User: The target is a bacterial phosphoribosyl transferase.

Target sequence: MGEQIYFTNRVEAGQKLAELLEKYRDADAVVLALPRGGVIPARAVAKALNLPLGIIVVRKIGHPQNPEYAIAAVSESNQVVKNEIEVSGVDPIWFGTETLRQLKEAQRRRHNYWGDRPPIDLEGKIVIIVDDGLATGLTMMAAIAEAKSHQPKKIVVAVPVAASDTAEQIRSQTDEFVAVSVPDPFMGGVGLYYREFPQVSDAEVIVALTV

Starting minibinder: NEKVKDLEVKELDDGVKLVSLKKDGKDMVAVVSGDLILGIYPNEKIALEAMEDVKIGPNIKNLSDDEIKELVKKFIETHWDSVVEYIDEILENQ

Predicted starting complex, target first:
């Protein structure tokens, strides 16, 4: 049996991830977290590298007959990534209206987490997008599209753990992909690679972004 | 039975287009961002009301007005019965 890499928690995972990103210390760069779980490792990265911390809010769009099964993702400015086969099989009017509904929720969440502070200016900067792991790629692809819409200099995706097929897919869409572990096979979900993986609350997100 | 006609594109915000059109005596407005139709509405007022509480920025999928017209035309022609039912539902709830 191959050794499975564990992180104690999201803070430790972010600290290990930051070691792989040392070249970005004090760079003209911004760390952007995918809430909610991504905020904790992203804060550890931003702190270690002395970089500003912001967020990109994305929402999954679930199949109408099985909401737990994501078929697309939408970002806070309406960048949409679709599983084309799955989406072609659903009512396209429903898909449009569901996309709009999730977009409104993304913007509500951004306001809840970020408040009235101006967004961090990304134009011409290195953007380091952090989540707590990648089992599938839909939400990260929507986050990449959101970041691209702000015309950054470079997009780096950095996660503590990623499924190997997802890592290959994401690597093809970014300037750089960094992971502490890319297990093959990828067993279960992201949380199986963490000893402690509690749900992250809205309050925890807000605290991480303000202190 | 009438074909989609009178397609005109109006920019609402960066990356959001309103596409007005007529088919079978029905006026309608599609809201488009990138290559996605977000909704089909009986008129511009209702379309604008649907968009009041959301802000949409530039989309990285940047279609020309002609490409957007073709996207909407194909959508309407392919899904006409569903579009009519949805528009009628909206009008009944006004």
């Amino acid at each position: 049996m191959g050794e499975q890499i564990y992180f104690t928690n999201r803070v430790e995972a972010g600290q290990k991830l930051a070691e792989l990103l040392e070249k970005y210390r004090d760079a003209d760069a911004v760390v952007l977290a995918l809430p909610r779980g991504g905020v904790i490792p992203a804060r550890a990265v931003a702190k270690a590298l002395n970089l500003p911390l912001g967020i990109i809010v994305v929402r999954k769009i679930g199949h109408p007959q099985n909401p737990e099964y994501a078929i697309a993702a939408v970002s806070e400015s309406n960048q949409v990534v679709k599983n084309e086969i799955e989406v072609s099989g659903v009512d396209p009017i429903w898909f449009g209206t569901e996309t709009l509904r999730q977009l409104k929720e993304a913007q509500r969440r951004r306001h809840n987490y970020w408040g009235d502070r101006p967004p961090i200016d990304l134009e011409g900067k290195i953007v380091i997008i952090v989540d707590d792991g990648l089992a599938t790629g839909l939400t990260m692809m929507a986050a990449i599209a959101e970041a691209k819409s702000h015309q950054p200099k470079k997009i780096v995706v950095a996660v503590p753990v990623a499924a190997s097929d997802t890592a290959e897919q994401i690597r093809s869409q970014t300037d750089e992909f960094v992971a502490v572990s890319v297990p093959d096979p990828f067993m279960g979900g992201v949380g199986l690679y963490y000893r402690e993986f509690p749900q992250v609350s809205d309050a925890e997100v807000i605290v991480a972004l303000t202190v | 039975n009438e074909k989609v006609k009178d397609l005109e594109v109006k920019e609402l915000d960066d990356g959001v287009k309103l596409v007005s059109l007529k088919k079978d005596g029905k006026d309608m407005v599609a809201v488009v961002s990138g290559d996605l139709i977000l909704g089909i509405y009986p008129n511009e007022k209702i379309a604008l009301e649907a968009m009041e509480d959301v802000k949409i920025g530039p989309n990285i999928k940047n279609l020309s007005d002609d490409e957007i017209k073709e996207l909407v035309k194909k959508f309407i022609e392919t899904h006409w019965d569903s579009v009519v039912e949805y528009i009628d539902e909206i009008l009944e709830n006004q």

All structures and binding outcomes here are predicted from modeled complexes, not measured. What does Ser33His+Ala50Tyr do?

Expert: Predicted binding is much weaker, so the starting design remains the reference. There, binder Ser33 in strand 3 hydrogen-bonds to target Asn78, and the backbone of binder Ala50 in helix 1 bonds to target Lys104. The variant cannot be placed reliably. Either larger side chain might crowd the interface.

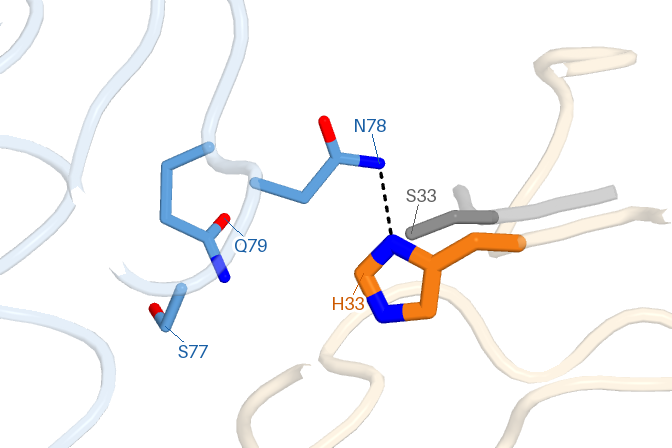
Ser33His with target Ser77, Asn78 and Gln79, showing the old side chain in gray, the new in orange and target residues in blue. The close-ups each come from a single predicted structure, whose polar contacts are dashed; the text goes by what most predictions agree on, which may be fewer bonds.

User: What about His79Asn+Tyr86His, in helix 2?

Expert: This pair strengthens predicted binding and becomes the reference. Binder His79 rests against target Pro92, which the smaller Asn only grazes, while His86 keeps Tyr's packing against target Ile93. Smaller side chains may fit better here, but the contacts do not explain the gain.

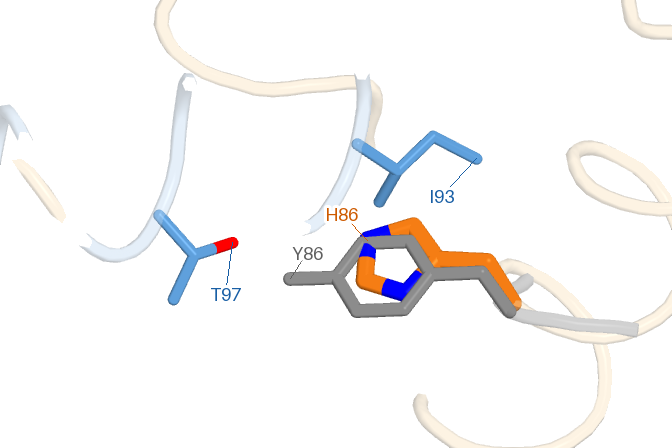
Tyr86His with target Ile93 and Thr97.

User: And Gly57Thr, in the loop after helix 1?

Expert: Predicted binding becomes far weaker, and Gly stays. Thr turns a faint contact with target Ser77 into a hydrogen bond. However, binder Pro58 and Asn59 lose their hydrogen bonds to target Gln79 and Asn78, and binder Leu38 leaves Asn78. Glycine probably permits a loop shape that a branched residue resists.

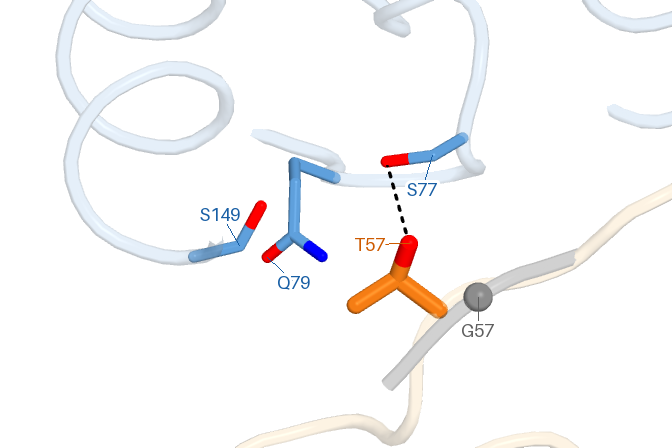
Gly57Thr with target Ser77, Gln79 and Ser149.

User: How does Leu38Thr+Val54Ser fare?

Expert: It is dropped, with much weaker predicted binding. In the reference, Leu38 in strand 4 packs against target Asn78 and Thr99, and the binder's loop residue Val54 against target Leu103 and Lys104. The variant yields no dependable complex, plausibly because smaller, polar side chains offer less hydrophobic surface.

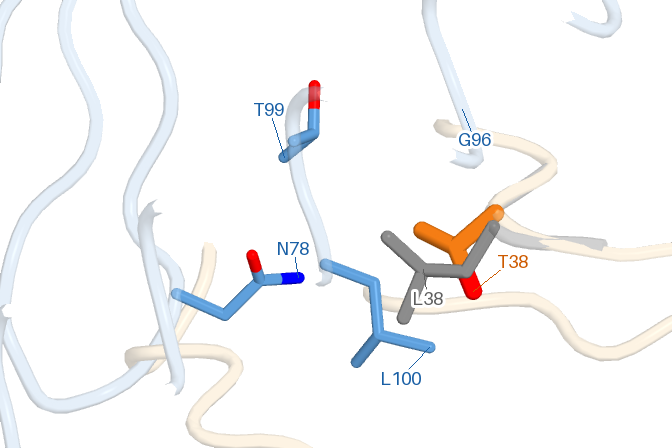
Leu38Thr, overlaid on the reference pose, with target Asn78, Gly96, Thr99 and Leu100.

User: What happens with Ser82Lys, in helix 2?

Expert: Predicted binding is stronger, making this the new reference. Ser only brushes target Ile93, whereas the longer Lys also reaches lightly to target Asp91 and Pro92. Its positive charge may complement Asp91, although no salt bridge appears.

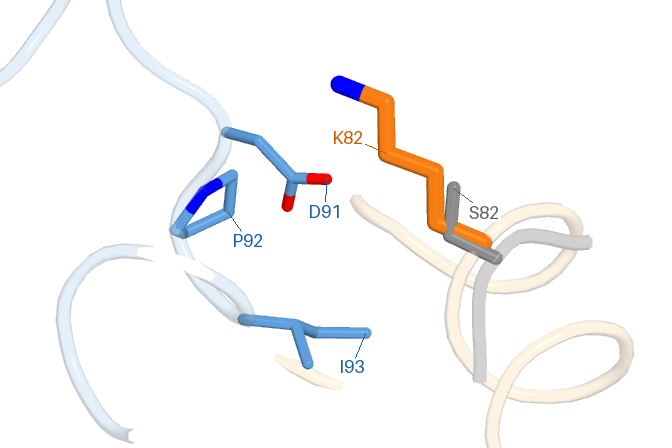
Ser82Lys with target Asp91, Pro92 and Ile93.

User: What does Leu36Gln+Ile60Glu do?

Expert: It gives stronger predicted binding, and both changes join the reference. In strand 4, binder position 36 trades packing against target Val80, Phe95 and Thr99 for a hydrogen bond to target Asn78. In the loop, Ile60's backbone bond to target Gln79 and its packing against target Ala145, Lys148 and Ser149 disappear, and Glu finds no lasting partner.

Binder Val54 and Ile56 now pack against target Leu100 in place of binder Met51, while binder Ser33 and Ile56 loosen from target Asn78. The loop may sit better on the target helix, though neither change can be credited alone.

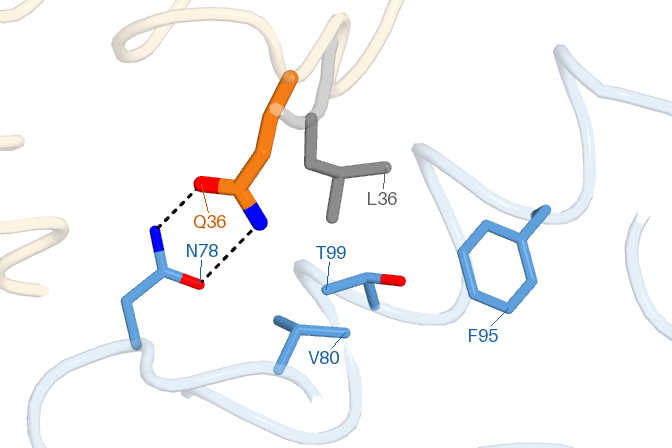
Leu36Gln with target Asn78, Val80, Phe95 and Thr99.

User: How about Val54Gln?

Expert: Much weaker binding is predicted, so Val is kept. It lies against target Leu100, Leu103 and Lys104, and with Gln the binder's placement becomes uncertain. A long polar amide seems a poor substitute for a compact hydrophobic group beside those leucines.

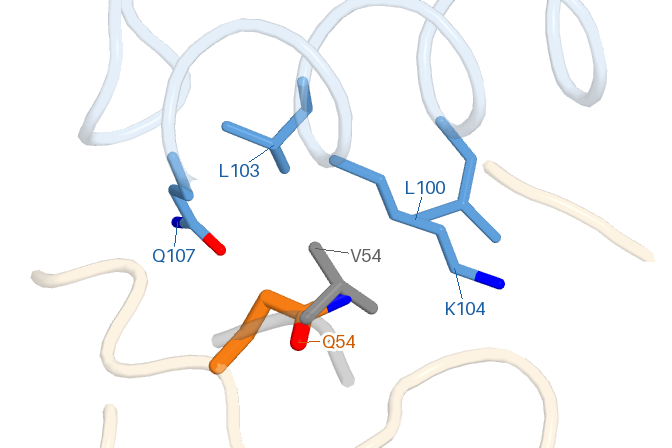
Val54Gln with target Leu100, Leu103, Lys104 and Gln107.

User: And Gln36Asp+Asn79His?

Expert: The reference holds, as predicted binding is far weaker. Asp36 swaps the hydrogen bond to target Asn78 for a salt bridge with the target's Lys82, and binder His79 again packs against target Pro92. Binder Ser33 regains its bond to Asn78, and Met51 replaces Ile56 on target Leu100. The salt bridge apparently cannot make up for what is lost.

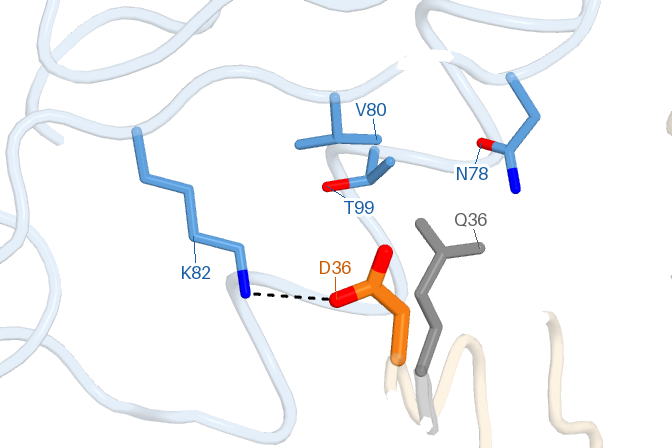
Gln36Asp with target Asn78, Val80, Lys82 and Thr99.

User: What comes of Ile37Met+Tyr41Leu, in strand 4?

Expert: Predicted binding weakens, and neither change is kept. Position 37 skims target Gly96 either way, while Leu41 loses Tyr's light contact with target Thr97 and Leu100. The cost may be indirect: binder Leu38 leaves target Thr99, and binder Ile56 shifts from target Leu100 to Asn78. Binder Met51 returning to Leu100, and a backbone bond from binder Gly57 to target Ser77, do not seem to compensate.

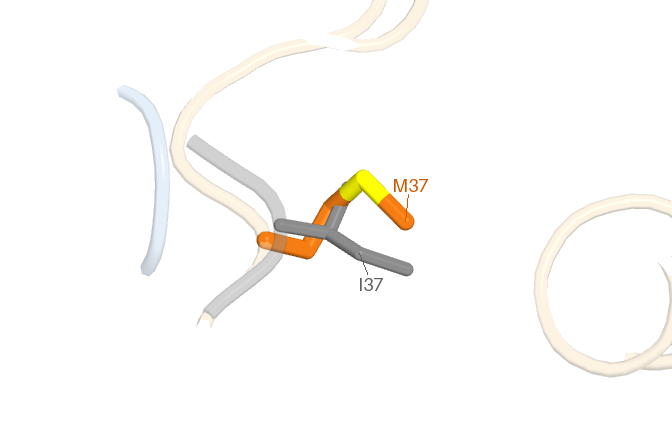
Ile37Met, with no target residue near enough to draw.

User: What does Leu38Thr do alone?

Expert: It makes predicted binding much weaker, so Leu stays. Leu packs against target Thr99, whereas the variant has no reliable docking arrangement. This change is therefore damaging even without Val54Ser, probably because Thr lacks the reach and nonpolar surface of Leu.

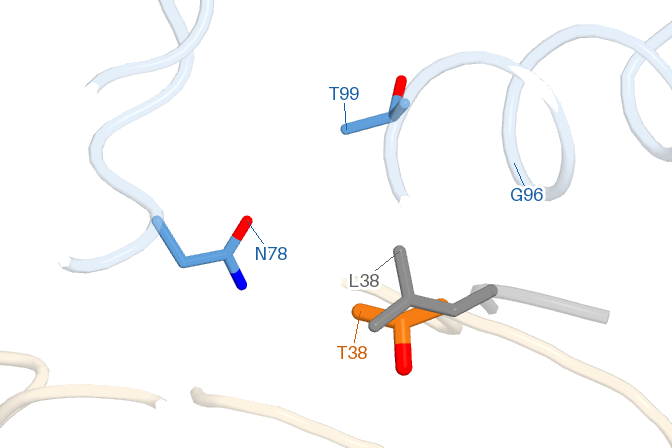
Leu38Thr with target Asn78, Gly96 and Thr99.

User: What about Ser33Lys+Ile56Val?

Expert: Predicted binding is far weaker, and the pair is discarded. In the reference, Ser33 only grazes target Asn78, while binder Ile56 packs against target Leu100 and Leu103. No trustworthy complex emerges. Val may be too short for the leucines, or Lys too bulky near Asn78.

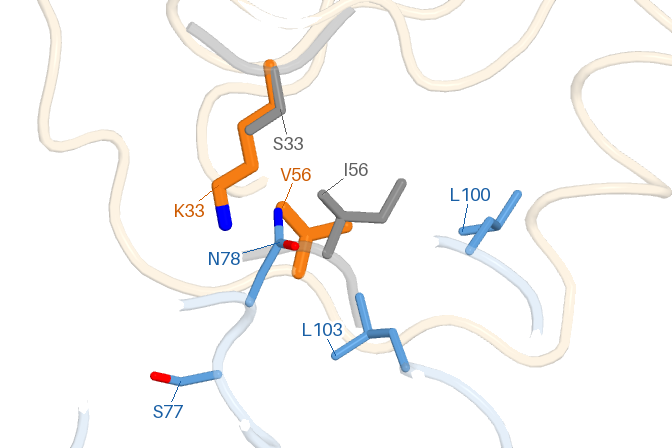
Ser33Lys+Ile56Val, overlaid on the reference pose, with target Ser77, Asn78, Leu100 and Leu103.

User: How does Gln36Asn+His86Glu compare?

Expert: Its predicted binding is much weaker, leaving the reference unchanged. The shorter Asn36 gives up the bond to target Asn78, instead touching target Val80 and bonding to target Lys82. Glu86 still packs against target Ile93. Binder Ser33 and Ile56 return to Asn78, while Val54 and Ile56 yield target Leu100 to binder Met51. That rearrangement may be the cost, but Glu's charge could also matter.

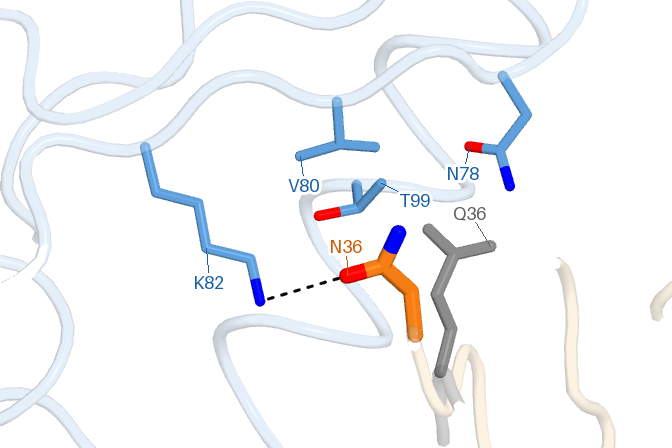
Gln36Asn with target Asn78, Val80, Lys82 and Thr99.

User: And Gln36Phe+Lys55His?

Expert: This pair greatly weakens predicted binding and is set aside. Phe36 packs against target Phe95 and Thr99 instead of bonding to Asn78. Binder His55 preserves the loop's backbone bond to target Gln107. Binder Leu38 loses target Thr99, and Val54 and Ile56 lose target Leu100, suggesting that the ring gains its contacts at their expense.

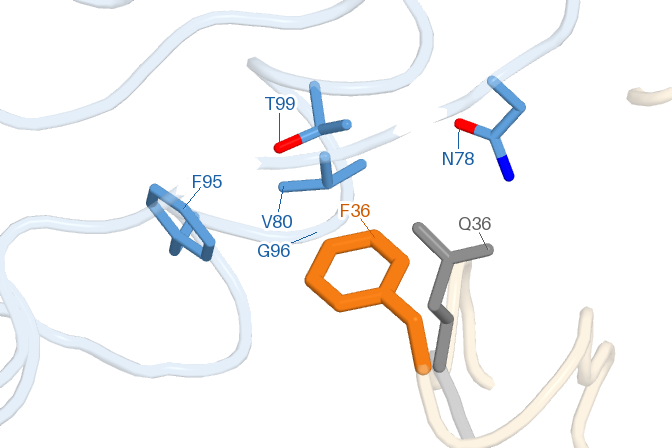
Gln36Phe with target Asn78, Val80, Phe95, Gly96 and Thr99.

User: What happens with Ser33Asn+Gln36Asn?

Expert: Binding is predicted to be far weaker, so the reference stands. Asn33 turns a light contact with target Asn78 into a hydrogen bond, while Asn36 moves from that residue to target Val80 and Lys82. Binder Pro58 and Asn59 recover their bonds to target Gln79 and Asn78, but binder Ile56 leaves target Leu100 for Asn78. Extra hydrogen bonds here do not appear to replace the reference's packing.

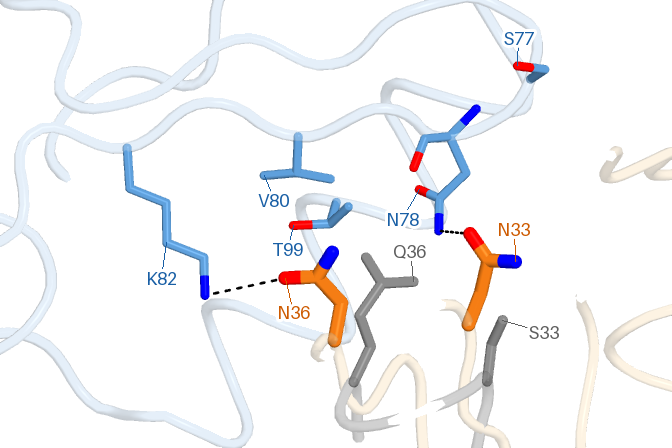
Ser33Asn+Gln36Asn with target Ser77, Asn78, Val80, Lys82 and Thr99.

User: How about Gln36Thr+Leu38His?

Expert: Predicted binding is much weaker, and neither change carries forward. The residues that bond to target Asn78 and pack against target Thr99 are both replaced, and the binder cannot be positioned with confidence. Losing Leu38 may suffice, given Leu38Thr, but this pair does not isolate it.

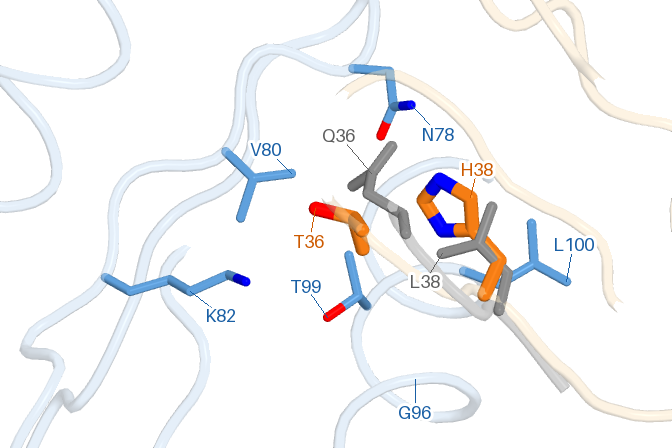
Gln36Thr+Leu38His with target Asn78, Val80, Lys82, Gly96, Thr99 and Leu100.

User: What does Gln36Leu+Glu52Lys do?

Expert: It weakens predicted binding and is not adopted. Leu36 exchanges the bond to target Asn78 for packing against target Phe95 and Thr99. In the binder's loop, Lys52 loses Glu's faint contact with target Lys104, possibly through charge repulsion. Binder Ser33 bonds to Asn78 and Leu38 gains a backbone bond to target Thr97, but binder Met51 again replaces Ile56 on target Leu100.

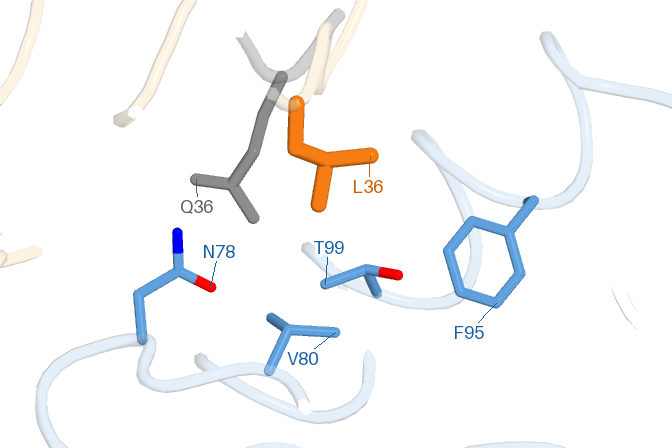
Gln36Leu with target Asn78, Val80, Phe95 and Thr99.

User: Which design is best overall?

Expert: The one carrying Leu36Gln+Ile60Glu+His79Asn+Ser82Lys+Tyr86His. Its predicted binding is much stronger than the starting design's, and its interface is modeled with confidence.

Final sequence: NEKVKDLEVKELDDGVKLVSLKKDGKDMVAVVSGDQILGIYPNEKIALEAMEDVKIGPNEKNLSDDEIKELVKKFIETNWDKVVEHIDEILENQ

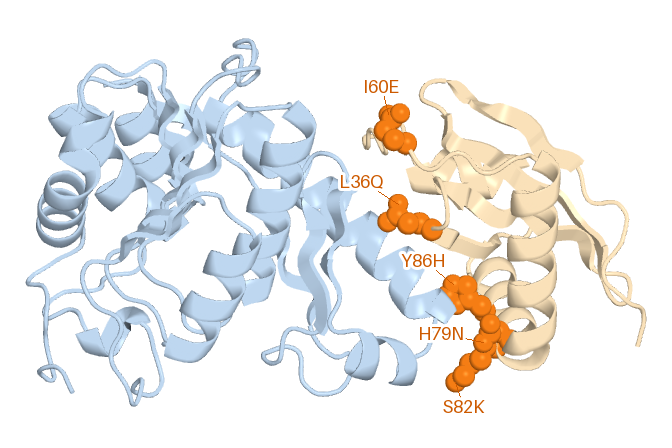
The whole final complex, with the target in pale blue, the binder in pale orange and side chains that differ from the start as orange spheres.

User: What does this target want from a binder?

Expert: The predictions favor hydrophobic side chains along the target helix: binder Leu38 on target Thr99, Val54 on target Leu100, Leu103 and Lys104, and Ile56 on both leucines. The backbones of binder Ala50 and Lys55 add hydrogen bonds to target Lys104 and Gln107. At the start of that helix, binder Phe75 covers target Pro92 and Ile93, binder Val83 and His86 also meet Ile93, and the binder's long, positive Lys82 lies against target Asp91.

At binder position 36, they favor Gln, whose amide can reach target Asn78, although every alternative comes paired with another change. They also favor keeping Gly57 in the loop. They disfavor polar replacements at 38 and 54 and, less certainly, larger residues at 33 or a shorter one at 56. New hydrogen bonds or salt bridges look like a poor trade when binder Ile56 loses its hold on target Leu100.